# Fitting a nanobody to the acidic helices of HPr

How does a binder grip a surface where carboxylates lie beside small nonpolar patches? The nonpolar groups benefit from being covered, but a carboxylate that loses its water needs another partner. This is the problem posed by the phosphocarrier protein HPr, here from the Terrabacteria group. Our binder is a 124-residue nanobody.

Target sequence: MHTQKLTVVNPTGLHARPAAEFCKIAGTYQSKISLKRLGENEKEGNGKSVIAVMAMGLPKGCEIEISAEGEDEYAAVEALAELVRGGFGEI

Starting nanobody: QVQLQESGGGLVQPGGSLRLSCAASGFTFIDISDSWVRQAPEKGLEWVSTIFVRSGKTYYKDSVKGRFTVSRDNAKNTLYLQMNSLKPEDAAQYYCARLVYVPTSGGYSVLVLRGQGTQVTVSS

Predicted starting complex, target first:
């Protein structure tokens, strides 16, 4: 299992188009992918499910943890982390 | 409109080498990461290797580490896979799959592009 901790930097957060793009790319990997909101209101959900991701409440500024487990786990986490760091084209 | 063309497959004996290429044509786009995946008969799609364009980081499936090398020629926007010490288990249709974004007015779209593949056959 491979994990990276990140801060959400884009104005929309992981909602609407950014959530859809995150989950679309996550779905191309064979690894099981989970997304965790860190802090006082910790939540965890399936990183390939748009409904689960949007239900977590991941606005700009929140800290998240992306985890993947499978043969492509490092490639998966790195790709998703690059999307989050890049702000989904909103910054 | 954007097309990926794999080439370099063929028939080799166990222990042999092949170099696969994946060229892009059409729109200009910006790669985030480029991957090789493969499919053997009666099997699902299997990830082989990925290179991240900005950082240059590379990742490999365990069974190909030390034998395969993924690389890019950025001037030609071409992805390569050098395959050495080939085994019968490596025989498959090999596809390049490229994670890209296409700039738009005020933003971008994220796409996964894939070619039609090139066949690698390993037999005595």
């Amino acid at each position: 299992m491979h994990t990276q901790k990140l801060t959400v930097v884009n104005p929309t957060g992981l909602h609407a188009r950014p959530a859809a793009e995150f989950c679309k790319i996550a779905g191309t990997y064979q690894s099981k992918i989970s997304l965790k909101r860190l802090g006082e209101n910790e939540k965890e959900g399936n990183g390939k499910s748009v409904i689960a991701v949007m239900a977590m409440g991941l606005p700009k500024g929140c800290e998240i943890e992306i985890s993947a487990e499978g043969e492509d786990e490092y490639a998966a986490v790195e790709a998703l982390a690059e999307l989050v760091r890049g702000g989904f084209g909103e910054i | 409109q954007v097309q990926l063309q794999e080439s370099g497959g063929g028939l080799v004996q166990p222990g042999g080498s092949l170099r696969l290429s994946c060229a892009a044509s059409g729109f200009t786009f910006i790669d985030i990461s480029d991957s090789w995946v493969r499919q053997a008969p009666e099997k699902g799609l299997e990830w082989v290797s990925t290179i991240f364009v900005r950082s240059g980081k590379t990742y490999y499936k365990d069974s190909v580490k030390g034998r395969f090398t993924v690389s890019r020629d950025n001037a030609k926007n071409t992805l390569y896979l050098q395959m050495n010490s080939l085994k019968p288990e490596d025989a498959a249709q090999y596809y390049c799959a490229r994670l890209v974004y296409v700039p738009t007015s005020g933003g971008y779209s994220v796409l996964v592009l894939r070619g039609q593949g090139t066949q690698v056959t390993v037999s005595s």

All structures here are computed, and each substitution's effect is inferred from the predicted interface rather than measured. Numbering runs sequentially along each chain and follows no antibody scheme. Target residues are always labelled as HPr's, and all others belong to the nanobody.

In the starting model, CDR2 lies against the helix bearing HPr A75, E78 and A79, while CDR3 reaches HPr E21, I25 and L83. Framework residues meet the loops around HPr Q30 and E71. Each mutant is made from, and compared with, the best design so far, which we call the current lead.

## CDR3 and the C-terminal loop of HPr

Y108W is expected to improve binding. The tyrosine, in CDR3, only grazes HPr R17, F88 and G89, and the tryptophan grazes the same residues. An indole offers more surface than a phenol, but no new contact appears to explain the gain. We carry W108 forward.

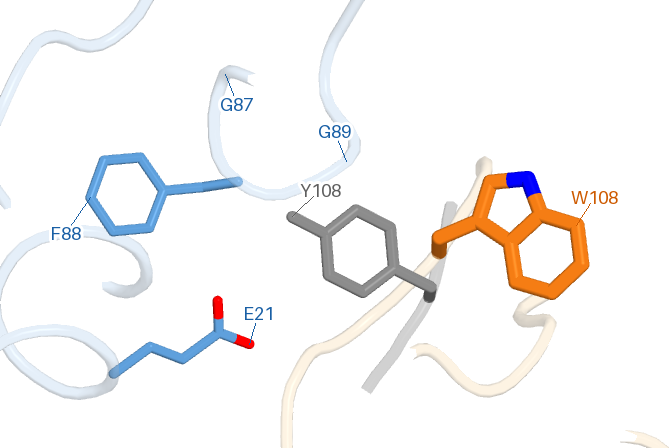
Y108W is shown near HPr E21, G87, F88 and G89, with the old side chain gray, the new one orange and the target's residues blue. Here and below, any dashes link polar atoms that lie close in one sampled model; some don't hold up in repeat predictions, and the text doesn't count them.

The complex formed by HPr and the nanobody bearing Y101F is likely looser than with the current lead. Y101, also in CDR3, brushes HPr E82, L83, G86, F88 and G89. Phenylalanine settles against HPr G89, and elsewhere F52 gains contact with HPr E82. Since only the hydroxyl is removed, we may infer that a polar tip suits this partly polar stretch of the target. Y101 stays.

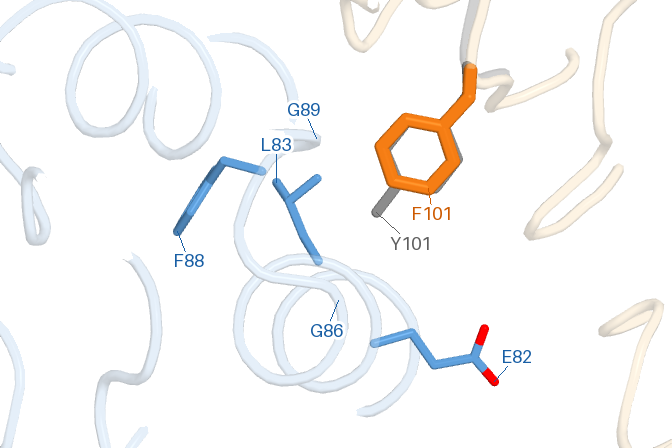
Y101F is shown with HPr E82, L83, G86, F88 and G89.

## The CDR2 face and the outlying loop positions

In the K57H mutant, the nanobody's hold on HPr is predicted to be stronger. The CDR2 lysine hardly reaches HPr E78, whereas histidine rests against that glutamate and hydrogen-bonds to it. Nearby S55 also gains a hydrogen bond to HPr E78. Lysine has the complementary charge, but a compact ring that holds a donor in place apparently serves better than a flexible chain. H57 joins W108 in the current lead.

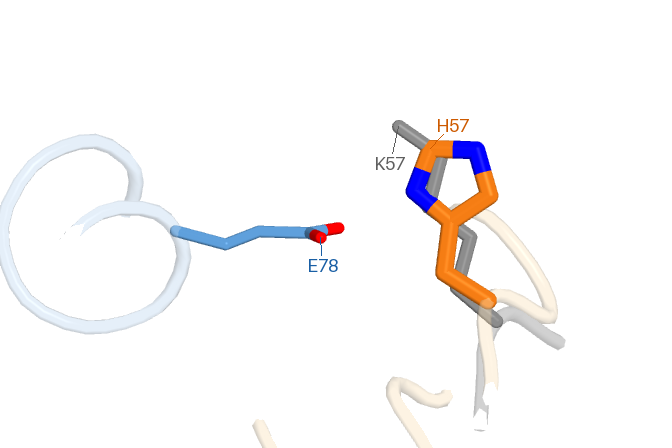
K57H is shown beside HPr E78.

For the P103R mutant, the predicted strength of binding stays about the same. Neither proline nor arginine makes a lasting contact with HPr from this CDR3 position. A positive charge need not help, even against an acidic target, if it finds no partner. We keep P103.

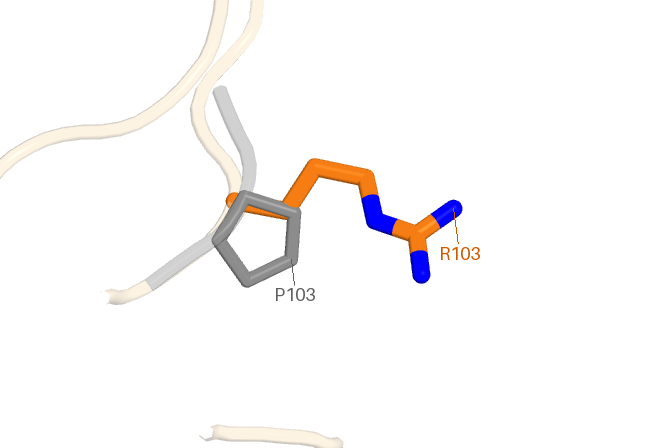
P103R is shown with no HPr residue close enough to draw.

For the F52W mutant, we'd expect binding to be far weaker than the current lead's. In CDR2, F52 lies against HPr A75, E78 and A79, where the short alanine side chains let a flat ring approach the helix closely. With tryptophan, the nanobody cannot be placed reliably on the target, so we have no new contacts to read. The larger ring plausibly does not fit, and F52 stays.

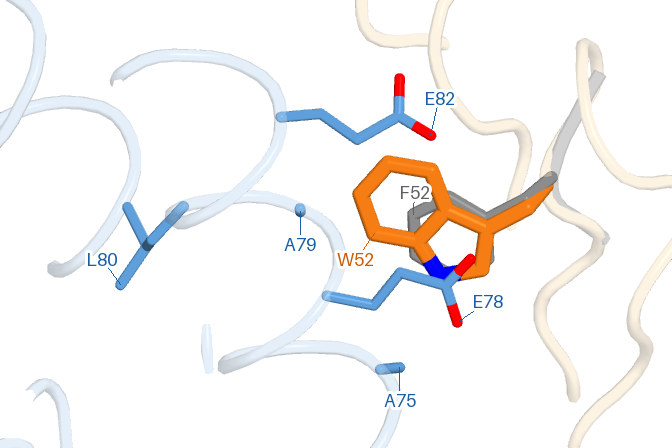
F52W, laid onto the earlier design's pose, is shown with HPr A75, E78, A79, L80 and E82.

D31Y is expected to leave binding much as it is. This CDR1 position has no persistent contact with HPr as either aspartate or tyrosine. That probably explains why trading a charge for an aromatic ring matters so little. The current lead keeps D31.

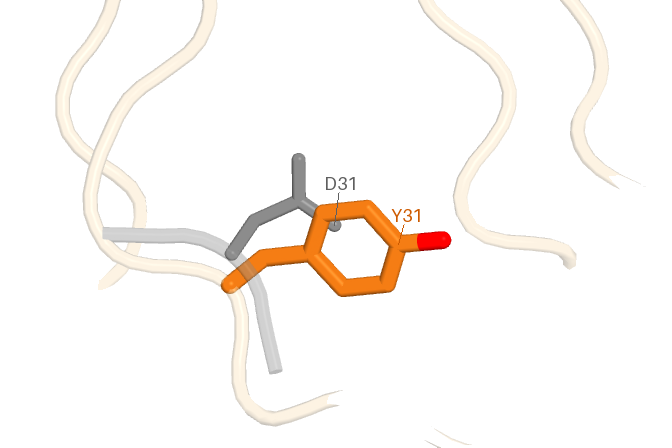
D31Y is shown with no HPr residue within drawing distance.

The complex with the nanobody bearing Y59P is likely far looser than with the current lead. In the lead, Y59 of CDR2 rests on HPr Y74 and A75 and hydrogen-bonds to HPr E78. The proline mutant yields no trustworthy binding geometry. Proline removes both ring and hydroxyl and may also distort the nanobody's strand, and this mutant cannot separate those effects. We keep Y59.

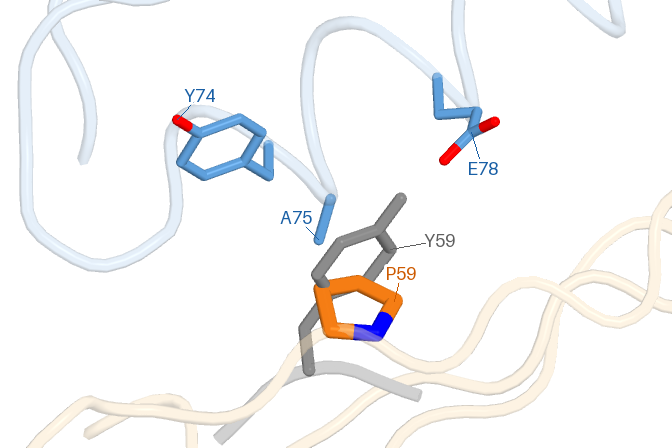
Y59P is shown with HPr Y74, A75 and E78.

## The nonpolar patch around HPr I25

In the V110L mutant, the modelled hold on HPr is weaker. V110, in CDR3, nestles against HPr E21, I25 and L83 and makes a backbone hydrogen bond with HPr E21. Leucine touches the same residues, but the backbone bond moves to HPr K24. This suggests that the longer side chain nudges the loop into a less favorable position. V110 stays.

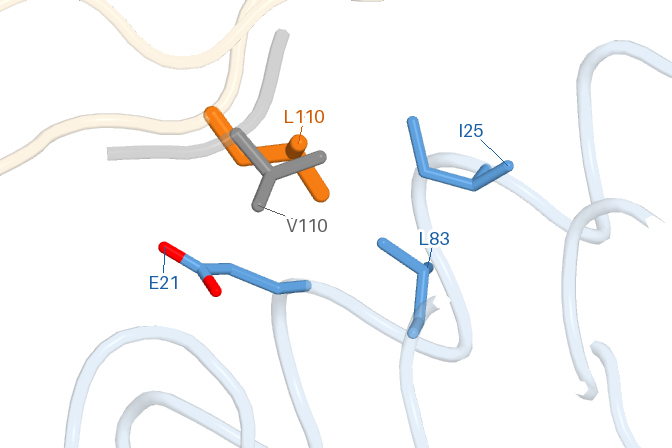
V110L is shown with HPr E21, I25 and L83.

For the L99V mutant, the computed strength of binding shrinks. Leucine and valine both sit against HPr I25 from the base of CDR3. Elsewhere, the backbone hydrogen bond with HPr Q30 passes from W47 to L45, and V112 meets HPr T28. These shifts hint that the nanobody sits a little differently, but they do not clearly explain the loss. We keep L99.

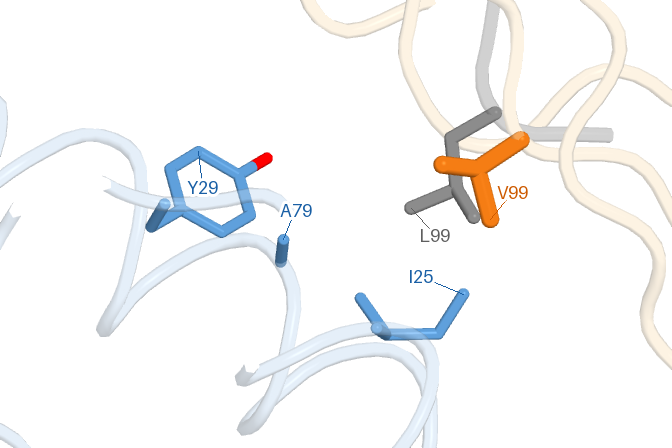
L99V is shown with HPr I25, Y29 and A79.

For the S33F mutant, we'd expect binding to be much weaker than the current lead's. The CDR1 serine only skims HPr Y29, and with phenylalanine no dependable complex is modelled. A light contact does not imply spare room: serine may occupy a gap too narrow for a ring. S33 stays.

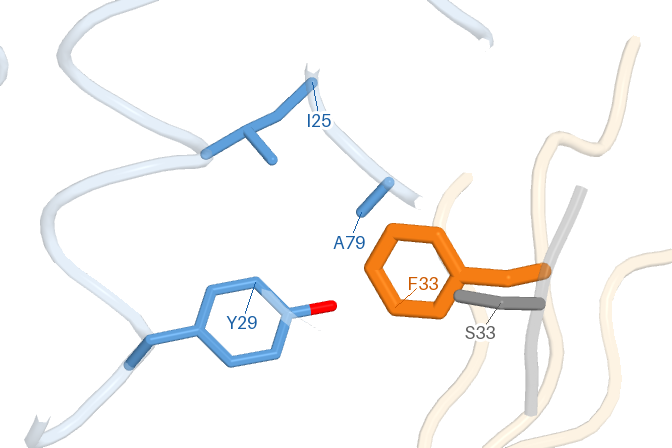
S33F is shown with HPr I25, Y29 and A79.

L99S is expected to leave binding about as it is. Serine retains only a trace of leucine's contact with HPr I25. I32 also loses its packing against HPr E82, as does V110 against HPr L83. Meanwhile V112 meets HPr K24 and T28, and L45 gains a backbone hydrogen bond with HPr Q30, so gains may offset losses. Because the smaller serine is tolerated where valine is not, lost bulk alone cannot explain this position. The current lead retains L99.

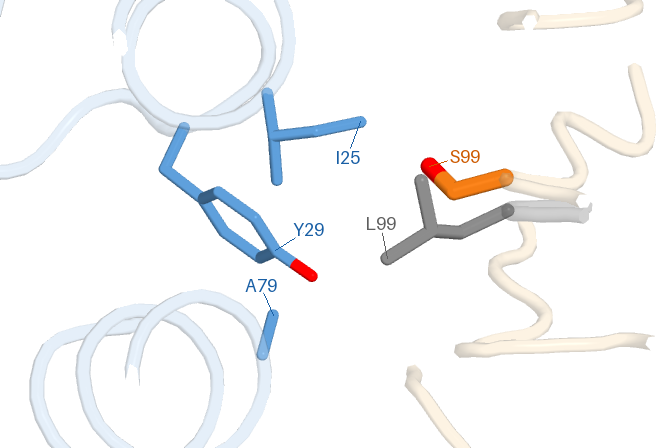
L99S is shown with HPr I25, Y29 and A79.

## The helix surface at HPr A75 and A79

The complex with the nanobody bearing F52Y is likely far looser than with the current lead. Phenylalanine's fit against HPr A75, E78 and A79 gives way to an uncertain placement of the whole nanobody. The only addition is a hydroxyl, which may clash or be buried without a partner. We keep F52.

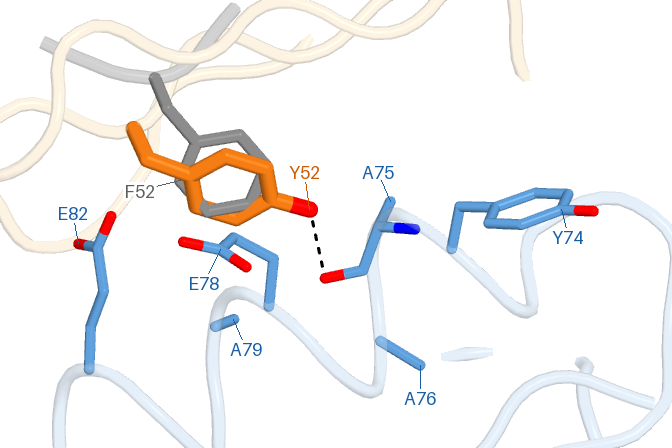
F52Y is shown with HPr Y74, A75, A76, E78, A79 and E82.

In the F52R mutant, the predicted hold on HPr is far weaker. Arginine could in principle pair with HPr E78, but no credible arrangement of the complex emerges. The phenyl ring also covers HPr A75 and A79, whose methyl groups would presumably offer a charged group nothing in return for its lost water. The current lead stands.

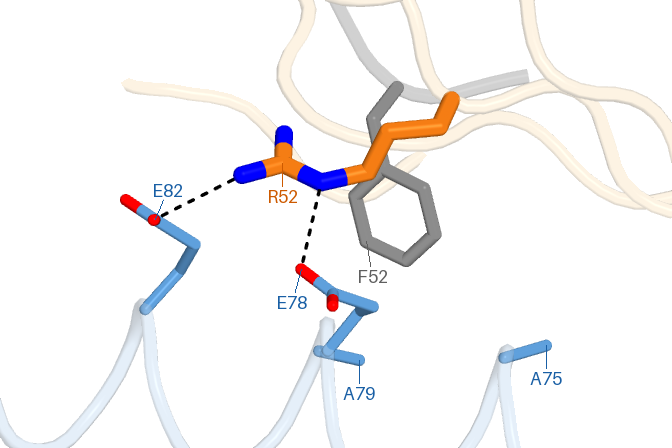
F52R is shown with HPr A75, E78, A79 and E82.

For the F52K mutant, the expected strength of binding shrinks sharply. Lysine puts a flexible, charged chain where the ring met the HPr helix, and again the complex cannot be modelled with confidence. Taken with tryptophan, tyrosine and arginine, this suggests a site that selects for both size and nonpolar character. F52 stays.

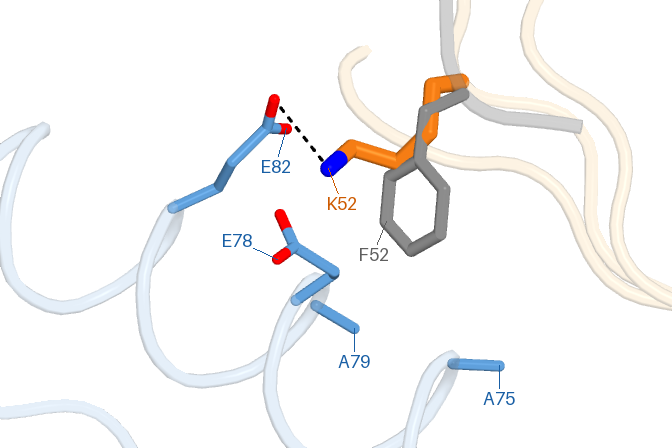
F52K is shown with HPr A75, E78, A79 and E82.

## CDR3 beside HPr R17

For the W108D mutant, we'd expect binding to be weaker than the current lead's. Tryptophan only brushes HPr R17, while the aspartate mutant makes a backbone hydrogen bond with it. Elsewhere, however, W47 loses its backbone bond with HPr Q30. That loss, or the cost of bringing another carboxylate toward an acidic surface, may outweigh the new bond. We keep W108.

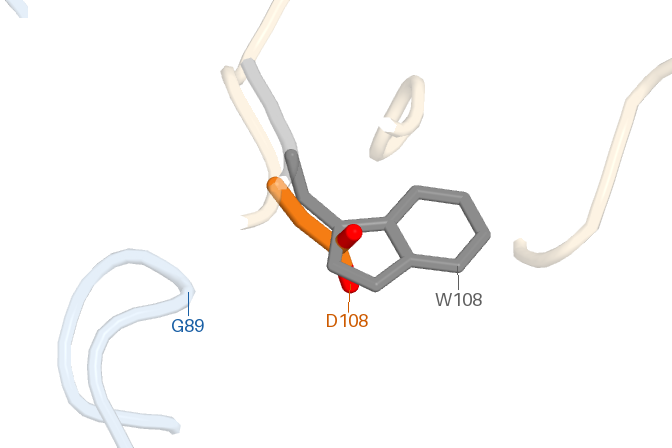
W108D is shown near HPr G89.

W108Q is expected to leave binding roughly unchanged. Glutamine keeps the faint contact with HPr R17 and also skims HPr G89. An aromatic ring therefore seems unnecessary here, and aspartate's penalty may owe more to its charge than to the missing indole. W108 remains in the current lead.

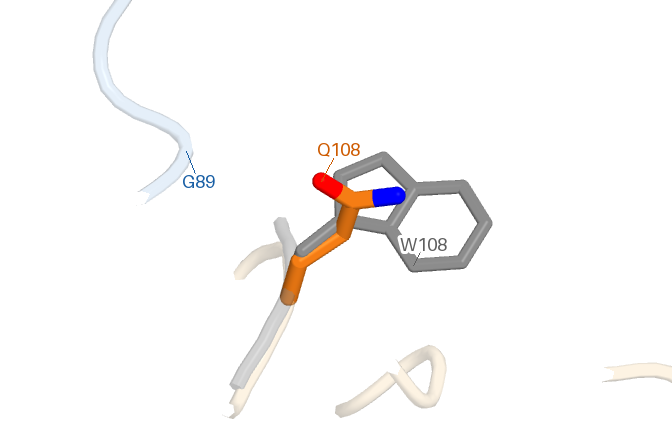
W108Q is shown near HPr G89.

The complex with the nanobody bearing S109R is likely tighter than with the current lead. The serine scarcely reaches HPr E21, whereas arginine lies against HPr R17. This brings like charges close, though flat guanidinium groups can stack despite their repulsion. Over in CDR2, R54 gains a salt bridge with HPr E82. Either the new packing or that distant bridge could account for the gain, and we carry R109 forward.

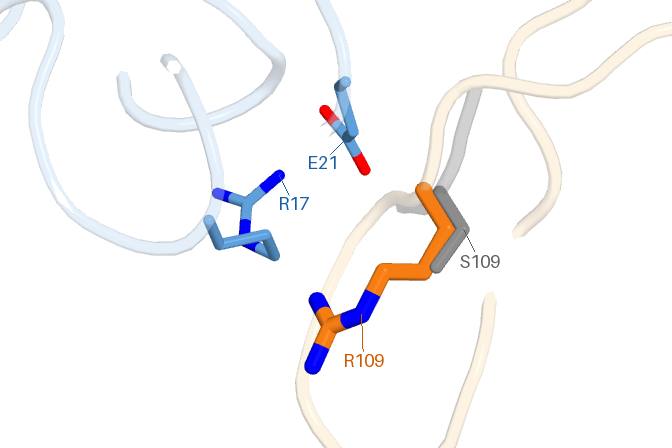
S109R is shown with HPr R17 and E21.

## The whole interface

The best design overall combines Y108W, K57H and S109R. It is predicted to bind far better than the starting nanobody, and its interface is modelled with confidence.

Final nanobody: QVQLQESGGGLVQPGGSLRLSCAASGFTFIDISDSWVRQAPEKGLEWVSTIFVRSGHTYYKDSVKGRFTVSRDNAKNTLYLQMNSLKPEDAAQYYCARLVYVPTSGGWRVLVLRGQGTQVTVSS

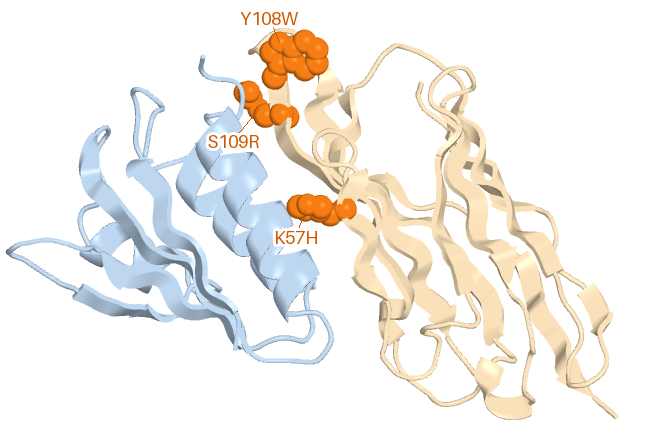
The whole final complex is shown with HPr pale blue, the nanobody pale orange and the side chains that differ from the start as orange spheres.

The predictions favor a binder that covers HPr's nonpolar patches closely and gives the neighboring carboxylates partners. T50 and F52 lie on HPr A75, and position 52 prefers phenylalanine to every alternative tried. S55, H57 and Y59 hydrogen-bond to HPr E78, with histidine favored over lysine at 57. R54 and K61 form salt bridges with HPr E82 and E71 respectively, while the framework's W47 spreads over HPr E71, D72 and A75.

In CDR3, the predictions favor valine at 110 against HPr I25 and L83, tyrosine at 101 beside HPr F88, and arginine at 109 against HPr R17. Position 108 accepts tryptophan or glutamine, and 99 accepts leucine or serine. The substitutions tried at 31 and 103, away from the target, make little difference.

The models disfavor phenylalanine at 101, valine at 99, leucine at 110 and aspartate at 108. Above all, they argue against a bulky ring at 33, proline at 59, and a larger, more polar or charged replacement for F52.